# Antibody mutations at a helix and loop site on an SCP domain

This site on an SCP domain-containing protein from Chitinophagaceae poses a mixed chemical problem. A helix displays hydrophobic side chains right beside charged ones, and a neighbouring loop and strand expose backbone groups. A binder has to cover the greasy surface without stranding the polar groups around it.

Target sequence: MVNDYRKTKKLAPLQNNAAIEYQARRHSMDMGTHRIPFGHQGLSFRIKYIQEKVPGATIVGENVAFGNLSAKAVVSGWIKSTEHRKNMEGNFKYTGIGVTRNMQNQLYFTQIFAR

Starting antibody Fv: VH: EVQLVESGGGLVQPGGSLRLSCAASGFTYDDDIDNWVRQAPGKGLEWVGEIRSKELGGTTHYAESVKGRFTISRDDSKNSLYLQMNSLKTEDTAVYYCARESLQQNPRTGEWENVFPWGQGTTVTVSS VL: DIVMTQTPLSLSVTPGQPASISCKSSQSLLVGKQYTFLNWVLQKPGQSPQRLIYEASKRDSGVPDRFSGSGSGTDFTLKISRVEAEDVGVYYCMQDSRLTTFGQGTKLEIK

A model of the two together, with the target as the first chain:
């Protein structure tokens, strides 16, 4: 979905990365289980992990969403938000997404971008 | 509520070894980055190295001045951080602090906060 | 290593007056436009260091609102709107975007 959007802006597609995906899934799970609040709490730790595991990574961005939403609806909402859209259009090489469904049947999404 | 306490400082001869300990208490979240920072007499702060919690990969990093001589480790079953110092030099004389950057929930407000407590320091003197 | 340069290195202030300390980094500390790895640390006489500000402008819990941080990219400022006697000590800027480095310190004294 994000790469489809980037194609419409004539931007290079992003490659999935396992370390980034791990952090994205972990954050979605932490939010979904209410171990931490919805948002970007702990972002500095995720940045430091990714910078270590993705050699040469100097730029990291993060988008979050939750609700009973499809992936298409999430991406559409991020496109409408200036801060989220900047990440989707950013000069990144790598991405990872984490999706967690909690016990209240709510979906939590985290997508992390790295250069 | 969160607390760090250093111990293990003392007088040691050049070339000797010493192990510092840092006891951690009151931390309730898994993401931590632990640091050793030193301060030579009359001087500013100098970062020695870090260790990341298991959840953050458990990796270590060191300042060039101590690389190969100092080793940082954790024992989560004892809530403890260690600095093993080998091949000590007189320029290693300093007060050594442990400090932990962590994410914690404030018990009064319920809000999640980035916190960075420091211990009280332990003194290492390297002298013949 | 990222070099952190503080000015001034020493500052004498009359109680109740403002103070300002500048810090410049050799590289940008902003990552992804979402996090700036700039901290301010105070060491009071005879005490261990304590962080005052993280993320360039966020106060740690319990830090009085007379302390404020600002800045962007490579240039940062710590301001104290009204200096009090308990503010005496050495102020360090600190970056932790890579291997942690400190500025030289700024000693704040009361006139």
């Amino acid at each position: 979905m994000v790469n489809d959007y980037r194609k419409t802006k004539k931007l290079a597609p992003l490659q999935n990365n396992a370390a980034i995906e791990y952090q994205a899934r972990r954050h979605s799970m932490d939010m979904g289980t209410h171990r931490i609040p919805f948002g970007h709490q702990g972002l500095s730790f995720r940045i430091k992990y990714i910078q270590e595991k993705v050699p040469g990574a100097t730029i990291v961005g993060e988008n979050v969403a939750f609700g009973n939403l499809s992936a298409k609806a999430v991406v559409s909402g991020w496109i409408k938000s200036t801060e989220h859209r900047k990440n989707m259009e950013g000069n990144f090489k790598y991405t990872g997404i984490g999706v967690t469904r909690n016990m209240q049947n709510q979906l939590y999404f985290t997508q992390i971008f790295a250069r | 509520e969160v607390q760090l306490v250093e111990s293990g400082g003392g007088l040691v001869q050049p070339g000797g070894s010493l192990r510092l300990s840092c006891a951690a208490s009151g931390f309730t979240y898994d993401d931590d980055i632990d640091n050793w920072v030193r301060q030579a007499p009359g001087k500013g702060l100098e970062w020695v190295g870090e260790i990341r919690s298991k959840e953050l990969g458990g990796t270590t990093h060191y300042a060039e001045s101590v690389k190969g001589r100092f080793t940082i480790s954790r024992d989560d079953s004892k809530n403890s951080l260690y600095l093993q110092m080998n091949s000590l030099k007189t320029e290693d004389t300093a007060v050594y602090y442990c400090a932990r950057e962590s994410l914690q929930q404030n018990p009064r407000t319920g809000e999640w906060e980035n916190v960075f407590p420091w211990g009280q320091g332990t003194t290492v003197t390297v002298s013949s | 290593d990222i070099v952190m340069t503080q000015t001034p290195l020493s500052l004498s202030v009359t109680p109740g007056q403002p103070a300002s300390i500048s810090c410049k980094s050799s590289q940008s500390l902003l990552v992804g436009k979402q996090y700036t790895f700039l901290n301010w640390v105070l060491q009071k006489p005879g005490q261990s260091p304590q962080r005052l500000i993280y993320e360039a402008s966020k106060r740690d819990s319990g830090v009085p609102d007379r302390f404020s941080g600002s800045g962007s990219g490579t240039d940062f400022t710590l301001k104290i709107s009204r200096v009090e006697a308990e503010d005496v000590g050495v102020y360090y800027c600190m970056q932790d975007s890579r291997l942690t480095t400190f500025g030289q310190g700024t000693k704040l004294e009361i006139k």

All structures and binding effects described here are computed predictions, not measurements. Antibody residues carry HC (heavy chain) or LC (light chain), and residues without a prefix belong to the target. Numbering is sequential along each chain and follows no antibody scheme. Each step is compared with the parent sequence, the best design so far, and its mutations are carried forward only if they improve on it.

## Step 1. HC W112I

Adding HC W112I is predicted to tighten binding, and the mutation is kept. The CDR-H3 tryptophan lies against target loop residues R35, I36 and P37. Isoleucine retains the P37 contact, and its backbone hydrogen-bonds to Q41. In CDR-H1, HC T28 and HC Y29 gain hydrogen bonds to R35, suggesting that the smaller side chain lets the loops settle together. The gain comes despite HC Y29 losing its bond to target D30 and HC E101 its salt bridge to K48.

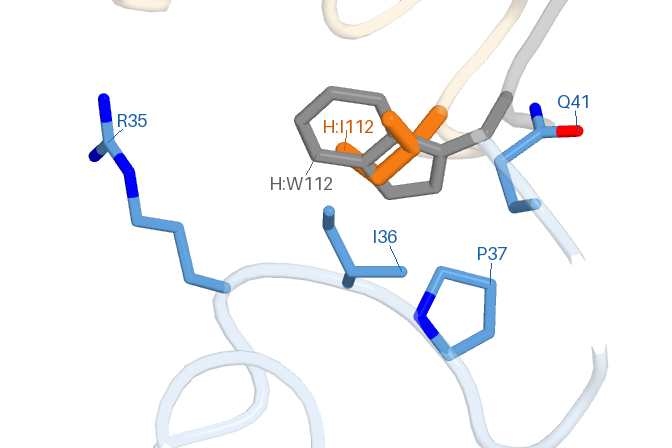
HC W112I, with the old side chain in gray, the new one in orange, and target R35, I36, P37 and Q41 in blue. Only one of the repeated predictions is pictured each time, with dashes for its possible hydrogen bonds; the text follows the consensus of the predictions, so the two can differ.

## Step 2. HC Q105K + HC N114D

Of the parent sequence and the HC Q105K + HC N114D variant, the better predicted binder is the variant, which takes over as parent. HC N114 only grazes Q41, S44 and F45, whereas aspartate, a strong acceptor, hydrogen-bonds to Q41. HC I112 now rests on Q41 too, and the HC E101 salt bridge returns. HC 105 has no lasting contact in either form, so the aspartate is the more visible change, but their effects are not separated.

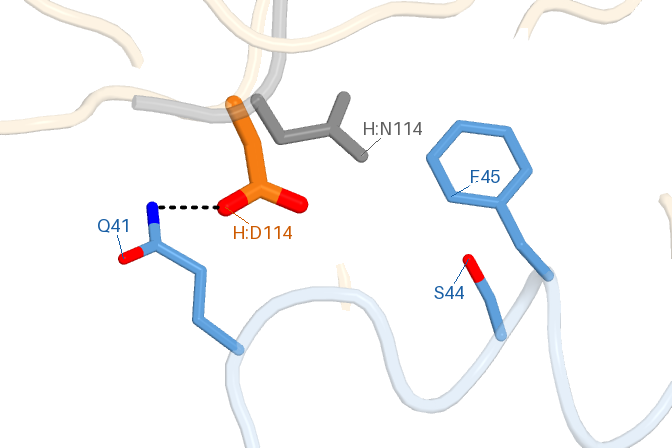
HC N114D with target Q41, S44 and F45.

## Step 3. LC S97L

According to the structural model, LC S97L leaves binding about the same, so it is not kept. Serine and leucine alike only brush Q51 from CDR-L3, so the added hydrophobic surface apparently finds little to cover.

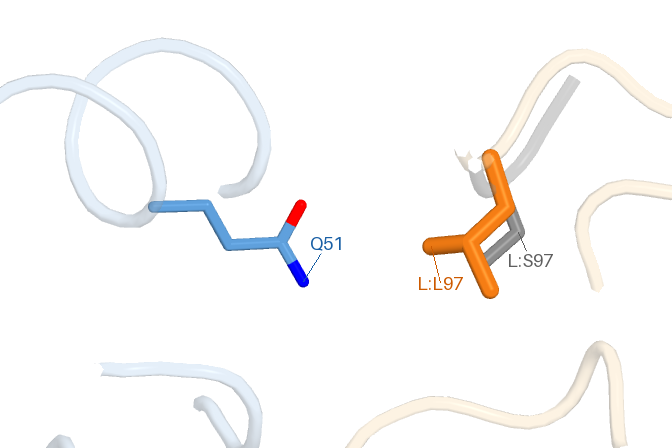
LC S97L beside target Q51.

## Step 4. HC T59H + LC R98Y

The complex bearing HC T59H + LC R98Y is predicted to be far looser than the parent's. In the parent, HC T59 of CDR-H2 sits against E52 and hydrogen-bonds to it, while LC R98 skims A57 and T58. The variant cannot be placed reliably on the target, so its contacts are unknown. Histidine may fit poorly beside E52, but either mutation could be responsible.

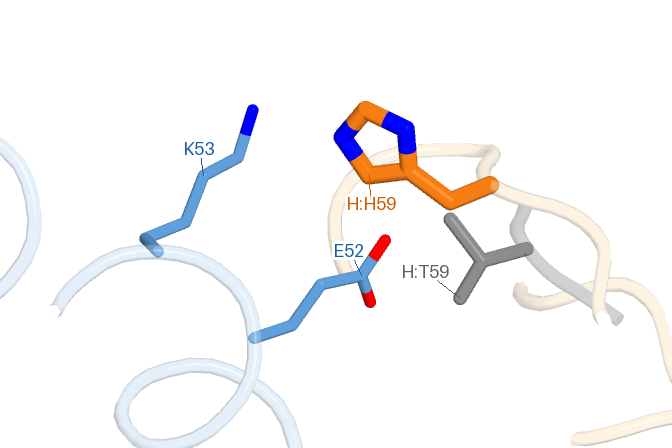
HC T59H with target E52 and K53.

## Step 5. HC D30W + HC E101Y

With HC D30W + HC E101Y, the complex is expected to form less readily. Tryptophan leans on R35, which the aspartate hardly reaches. Tyrosine keeps the glutamate's F45 contact but trades the K48 salt bridge for packing and a hydrogen bond at S44. Meanwhile, the HC T28 and HC Y29 bonds to R35 disappear and HC L103 leaves I36. The new rings seem to make their contacts at their neighbours' expense.

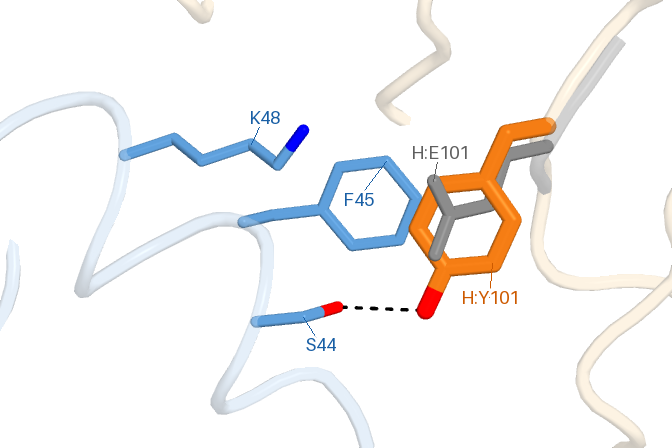
HC E101Y with target S44, F45 and K48.

## Step 6. HC G58A + HC I112W + HC D114T + LC S97Y

Adding HC G58A + HC I112W + HC D114T + LC S97Y is predicted to weaken binding greatly. The restored tryptophan covers R35 and P37, but neither it nor the threonine holds Q41. HC T28 and HC Y29 lose their bonds to R35, and HC H61 its bond to E52. LC Y97 gains hydrogen bonds to Q51 and the T58 backbone, and HC D30 pairs with R35, yet these do not compensate. HC 58 stays out of contact. Rearrangement around the target loop is a plausible cause.

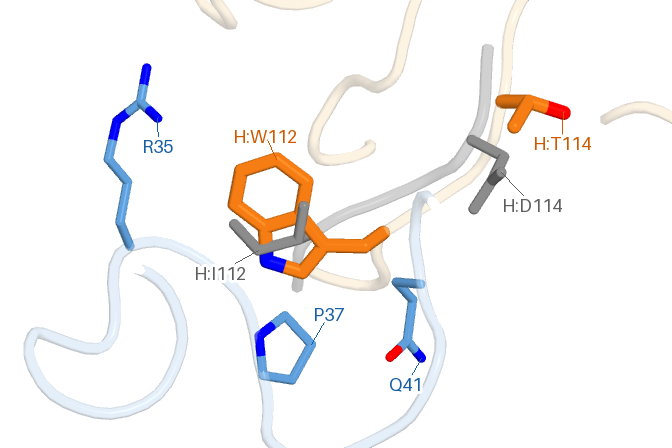
HC I112W + HC D114T with target R35, P37 and Q41.

## Step 7. HC E101Y + HC I112Y + LC Q34I + LC R98K

Between the parent sequence and HC E101Y + HC I112Y + LC Q34I + LC R98K, the parent is by far the better predicted binder. LC Q34 in CDR-L1 hydrogen-bonds to N87 and the E62 backbone. Isoleucine has no amide to offer and lies against H40 and L43 instead. HC Y101 gives up the K48 salt bridge. HC Y112 keeps the backbone bond to Q41 but shifts onto R35, and the CDR-H1 hydrogen bonds there are lost again. LC 98 goes from marginal contact to none that persists. Several of these losses may contribute.

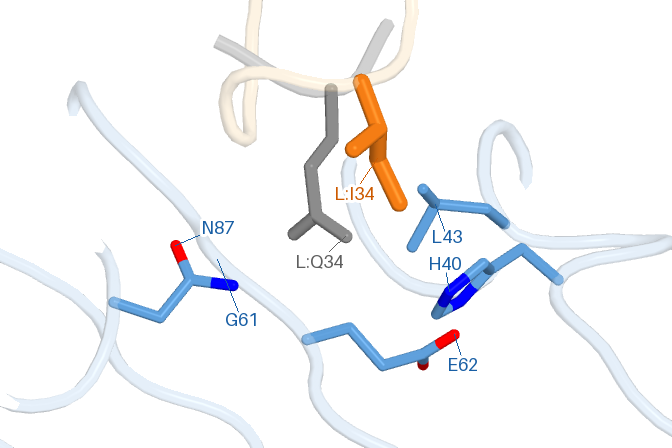
LC Q34I with target H40, L43, G61, E62 and N87.

## Step 8. HC E101Y

In the model, HC E101Y alone decreases binding. As in step 5, the tyrosine engages S44 and F45 and forfeits the K48 salt bridge. HC T28 also loses its bond to R35, and HC D114 its bond to Q41. This mutation is therefore unfavorable by itself, perhaps because the rigid ring displaces other parts of the interface.

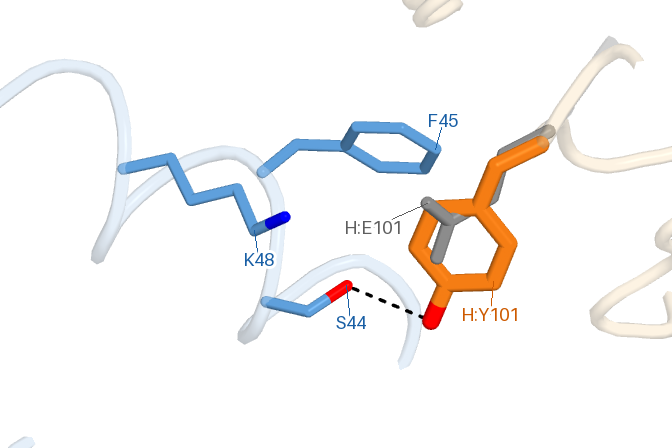
HC E101Y beside target helix residues S44, F45 and K48.

## Step 9. HC I112W + HC V115T + LC K33N + LC Q34G

The modelled complex with HC I112W + HC V115T + LC K33N + LC Q34G is looser than the parent's. Tryptophan touches P37 and bonds to the R35 backbone, but the CDR-H3 hydrogen bonds to Q41 and those from CDR-H1 to R35 vanish. Glycine at LC 34 abandons G61, E62 and N87. LC N33 makes only glancing contact and HC T115 nothing steady, so the tryptophan and glycine are the likelier causes.

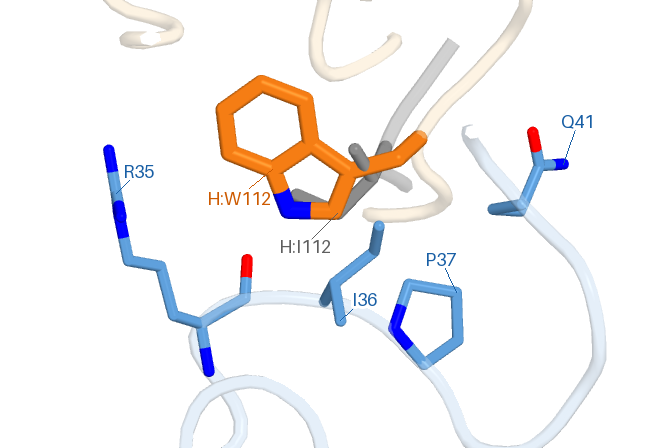
HC I112W with target R35, I36, P37 and Q41.

## Step 10. HC Y29D + LC V31I

If the binder takes on HC Y29D + LC V31I, the complex is predicted to form less readily. HC Y29 lies along R35 and bonds to its backbone, while aspartate offers a salt bridge instead. LC I31 keeps the valine's contacts with I47 and I59 but loses V60. The HC T28 bond to R35 and the HC L103 contact with I36 also go. An exposed ion pair may be a poor substitute for aromatic packing, though neither mutation is tested alone.

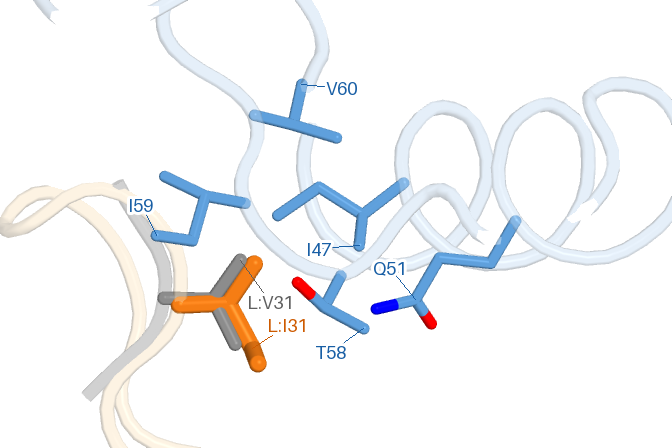
LC V31I with target I47, Q51, T58, I59 and V60.

## Step 11. HC S53N + HC E55D + HC L103Y + HC I112G

Introducing HC S53N + HC E55D + HC L103Y + HC I112G is expected to make binding much weaker. In the parent, HC L103 and HC I112 together cover I36, P37 and Q41, while HC S53 and HC E55 have little or no contact. Enlarging one aliphatic side chain and deleting the other could spoil the fit to that loop, but the variant yields no dependable bound structure to check this against.

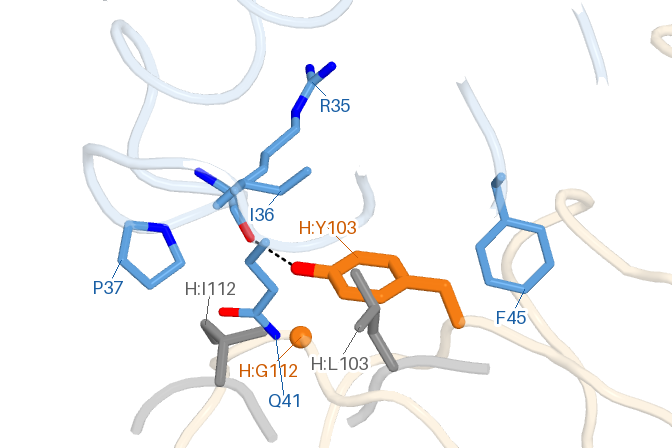
HC L103Y + HC I112G with target R35, I36, P37, Q41 and F45.

## Step 12. HC E101M

Neither the parent sequence nor HC E101M is clearly the better predicted binder, so glutamate stays. Methionine keeps the F45 contact and loses the K48 salt bridge. Since it is tolerated, the penalty in step 8 more likely reflects tyrosine's bulk and shape than the missing charge.

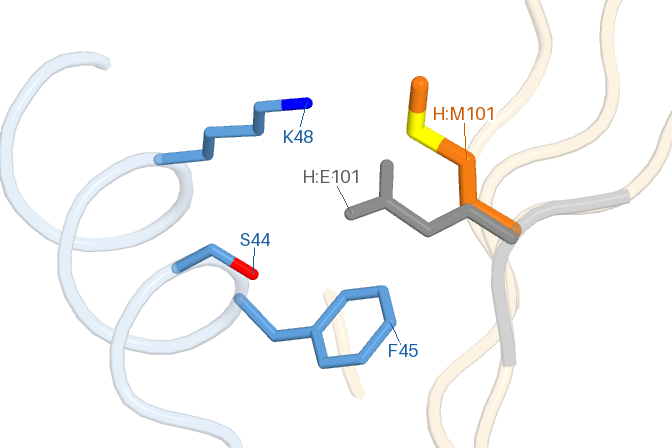
HC E101M with target S44, F45 and K48.

## Step 13. HC D32S + HC I112W + HC D114T + LC Q34I

According to the model, HC D32S + HC I112W + HC D114T + LC Q34I decreases binding sharply. This time HC W112 retains the backbone bond to Q41, but it again occupies R35 while HC T28 and HC Y29 let go. HC T114 loses Q41, and LC I34 exchanges the glutamine's hydrogen bonds for contact with L43. HC 32 remains at the fringe of F45. The cost is probably shared between the chains.

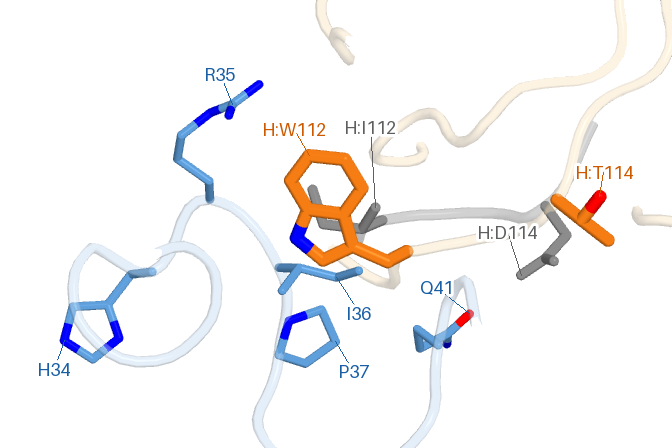
HC I112W + HC D114T with target H34, R35, I36, P37 and Q41.

## Step 14. HC R52K + LC G32P

The complex carrying HC R52K + LC G32P is computed to be looser than the parent's. HC R52 pairs with target E52, lies against K48 and hydrogen-bonds to the K48 backbone. Lysine, lacking the broad guanidinium group, keeps only the salt bridge, and HC H61 also loses its bond to E52. Proline gains contact with I59, but LC V31 leaves that residue, LC Q34 loses its E62 backbone bond, and LC K33 approaches the like-charged K86. Either set of changes could explain the result.

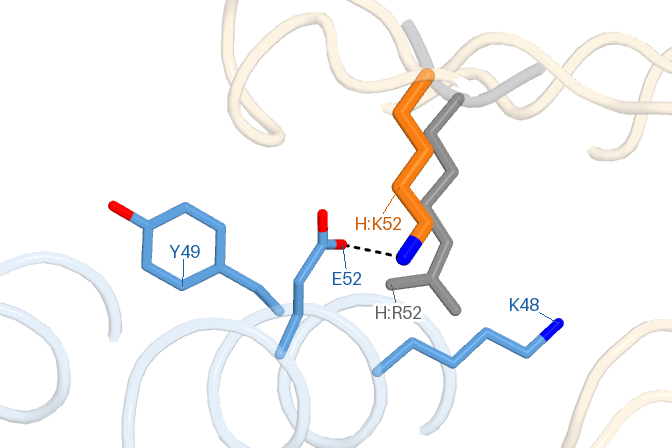
HC R52K with target K48, Y49 and E52.

## Step 15. HC Y29K + HC D114S + LC Y35S + LC F37L

With HC Y29K + HC D114S + LC Y35S + LC F37L, the complex is expected to form far less readily. The parent's LC Y35 and LC F37 cover the helix at L43, S44, I47 and K48, and smaller residues would presumably cover less. HC K29 would bring positive charge near R35, and HC S114 might not reach Q41. These are inferences from the parent, since the variant's position on the target is uncertain.

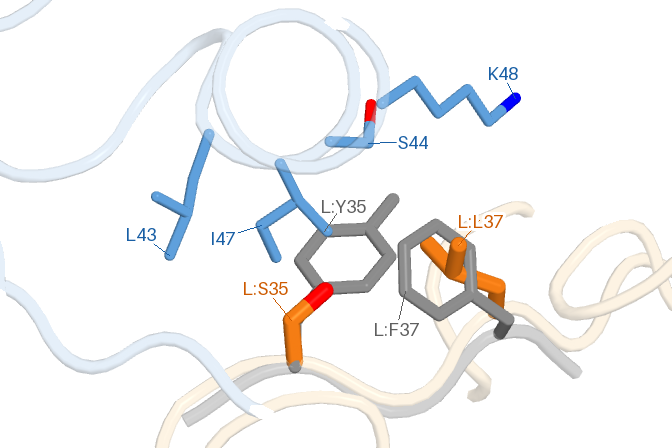
LC Y35S + LC F37L with target L43, S44, I47 and K48.

## Step 16. HC L103I + HC E111N + HC F116Y + LC K33N

Adding HC L103I + HC E111N + HC F116Y + LC K33N is predicted to tighten binding, and all four are kept. HC L103 contacts I36 and Q41, whereas isoleucine spans I36 and F45, a better hydrophobic match. HC Y29 also reaches I36. The other mutated residues make no persistent contact, though they may act indirectly, so the credit cannot be assigned. The gain survives the loss of the HC D114 bond to Q41, HC I112 packing on Q41 and LC V31 packing on I59.

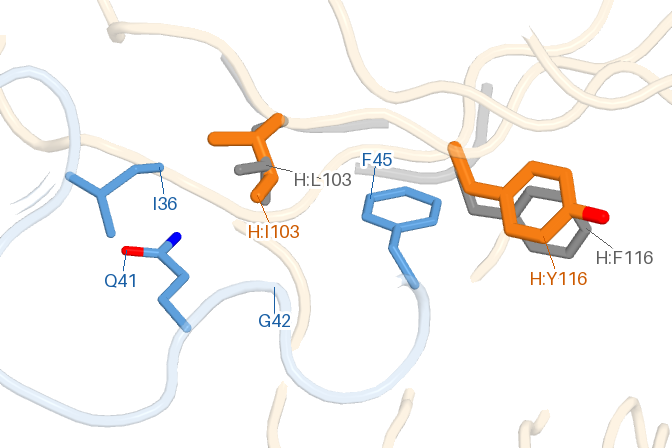
HC L103I + HC F116Y with target I36, Q41, G42 and F45.

## The resulting design

The best design combines steps 1, 2 and 16: HC L103I + HC Q105K + HC E111N + HC W112I + HC N114D + HC F116Y + LC K33N. It is predicted to bind far better than the starting antibody, and its interface is modelled with confidence.

Final sequence: VH: EVQLVESGGGLVQPGGSLRLSCAASGFTYDDDIDNWVRQAPGKGLEWVGEIRSKELGGTTHYAESVKGRFTISRDDSKNSLYLQMNSLKTEDTAVYYCARESIQKNPRTGNIEDVYPWGQGTTVTVSS VL: DIVMTQTPLSLSVTPGQPASISCKSSQSLLVGNQYTFLNWVLQKPGQSPQRLIYEASKRDSGVPDRFSGSGSGTDFTLKISRVEAEDVGVYYCMQDSRLTTFGQGTKLEIK

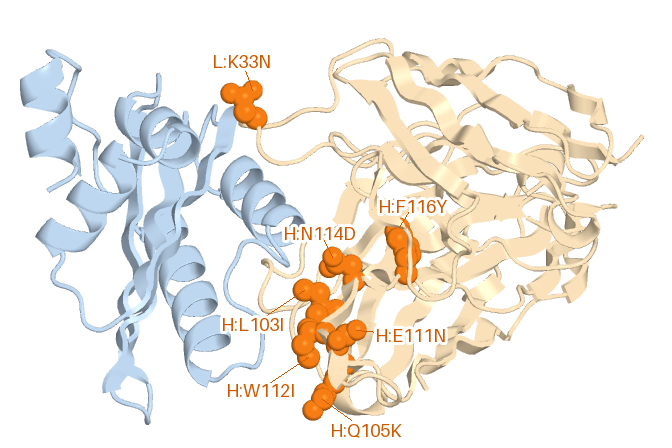
The whole final complex, with the target in pale blue, the binder in pale orange and side chains that differ from the start as orange spheres.

## What this target wants

At the loop from R35 to Q41, the predictions favor medium-sized aliphatic residues at HC 103 and HC 112, with HC T28 and HC Y29 free to hydrogen-bond to R35. Isoleucine over tryptophan at HC 112 is the only gain shown in isolation. Aspartate at HC 114 accompanies an improvement, although its Q41 bond appears dispensable.

On the helix, the favored designs place a flexible glutamate or methionine at HC 101 against F45, and aromatics at LC 35 and LC 37 over I47. HC R52 and HC T59 engage E52, while the amide of LC Q34 reaches N87 and the E62 backbone. Apart from HC 101, these preferences rest on combined mutations. Salt bridges from HC D31 to R26 and LC D96 to K48 appear in both the starting and final designs but are untested.

The predictions disfavor tyrosine at HC 101, large rings at HC 112, and combinations that strip away the CDR-L1 amide or aromatics. A new contact, even a salt bridge to R35, tends not to pay when the surrounding packing and hydrogen bonds are lost.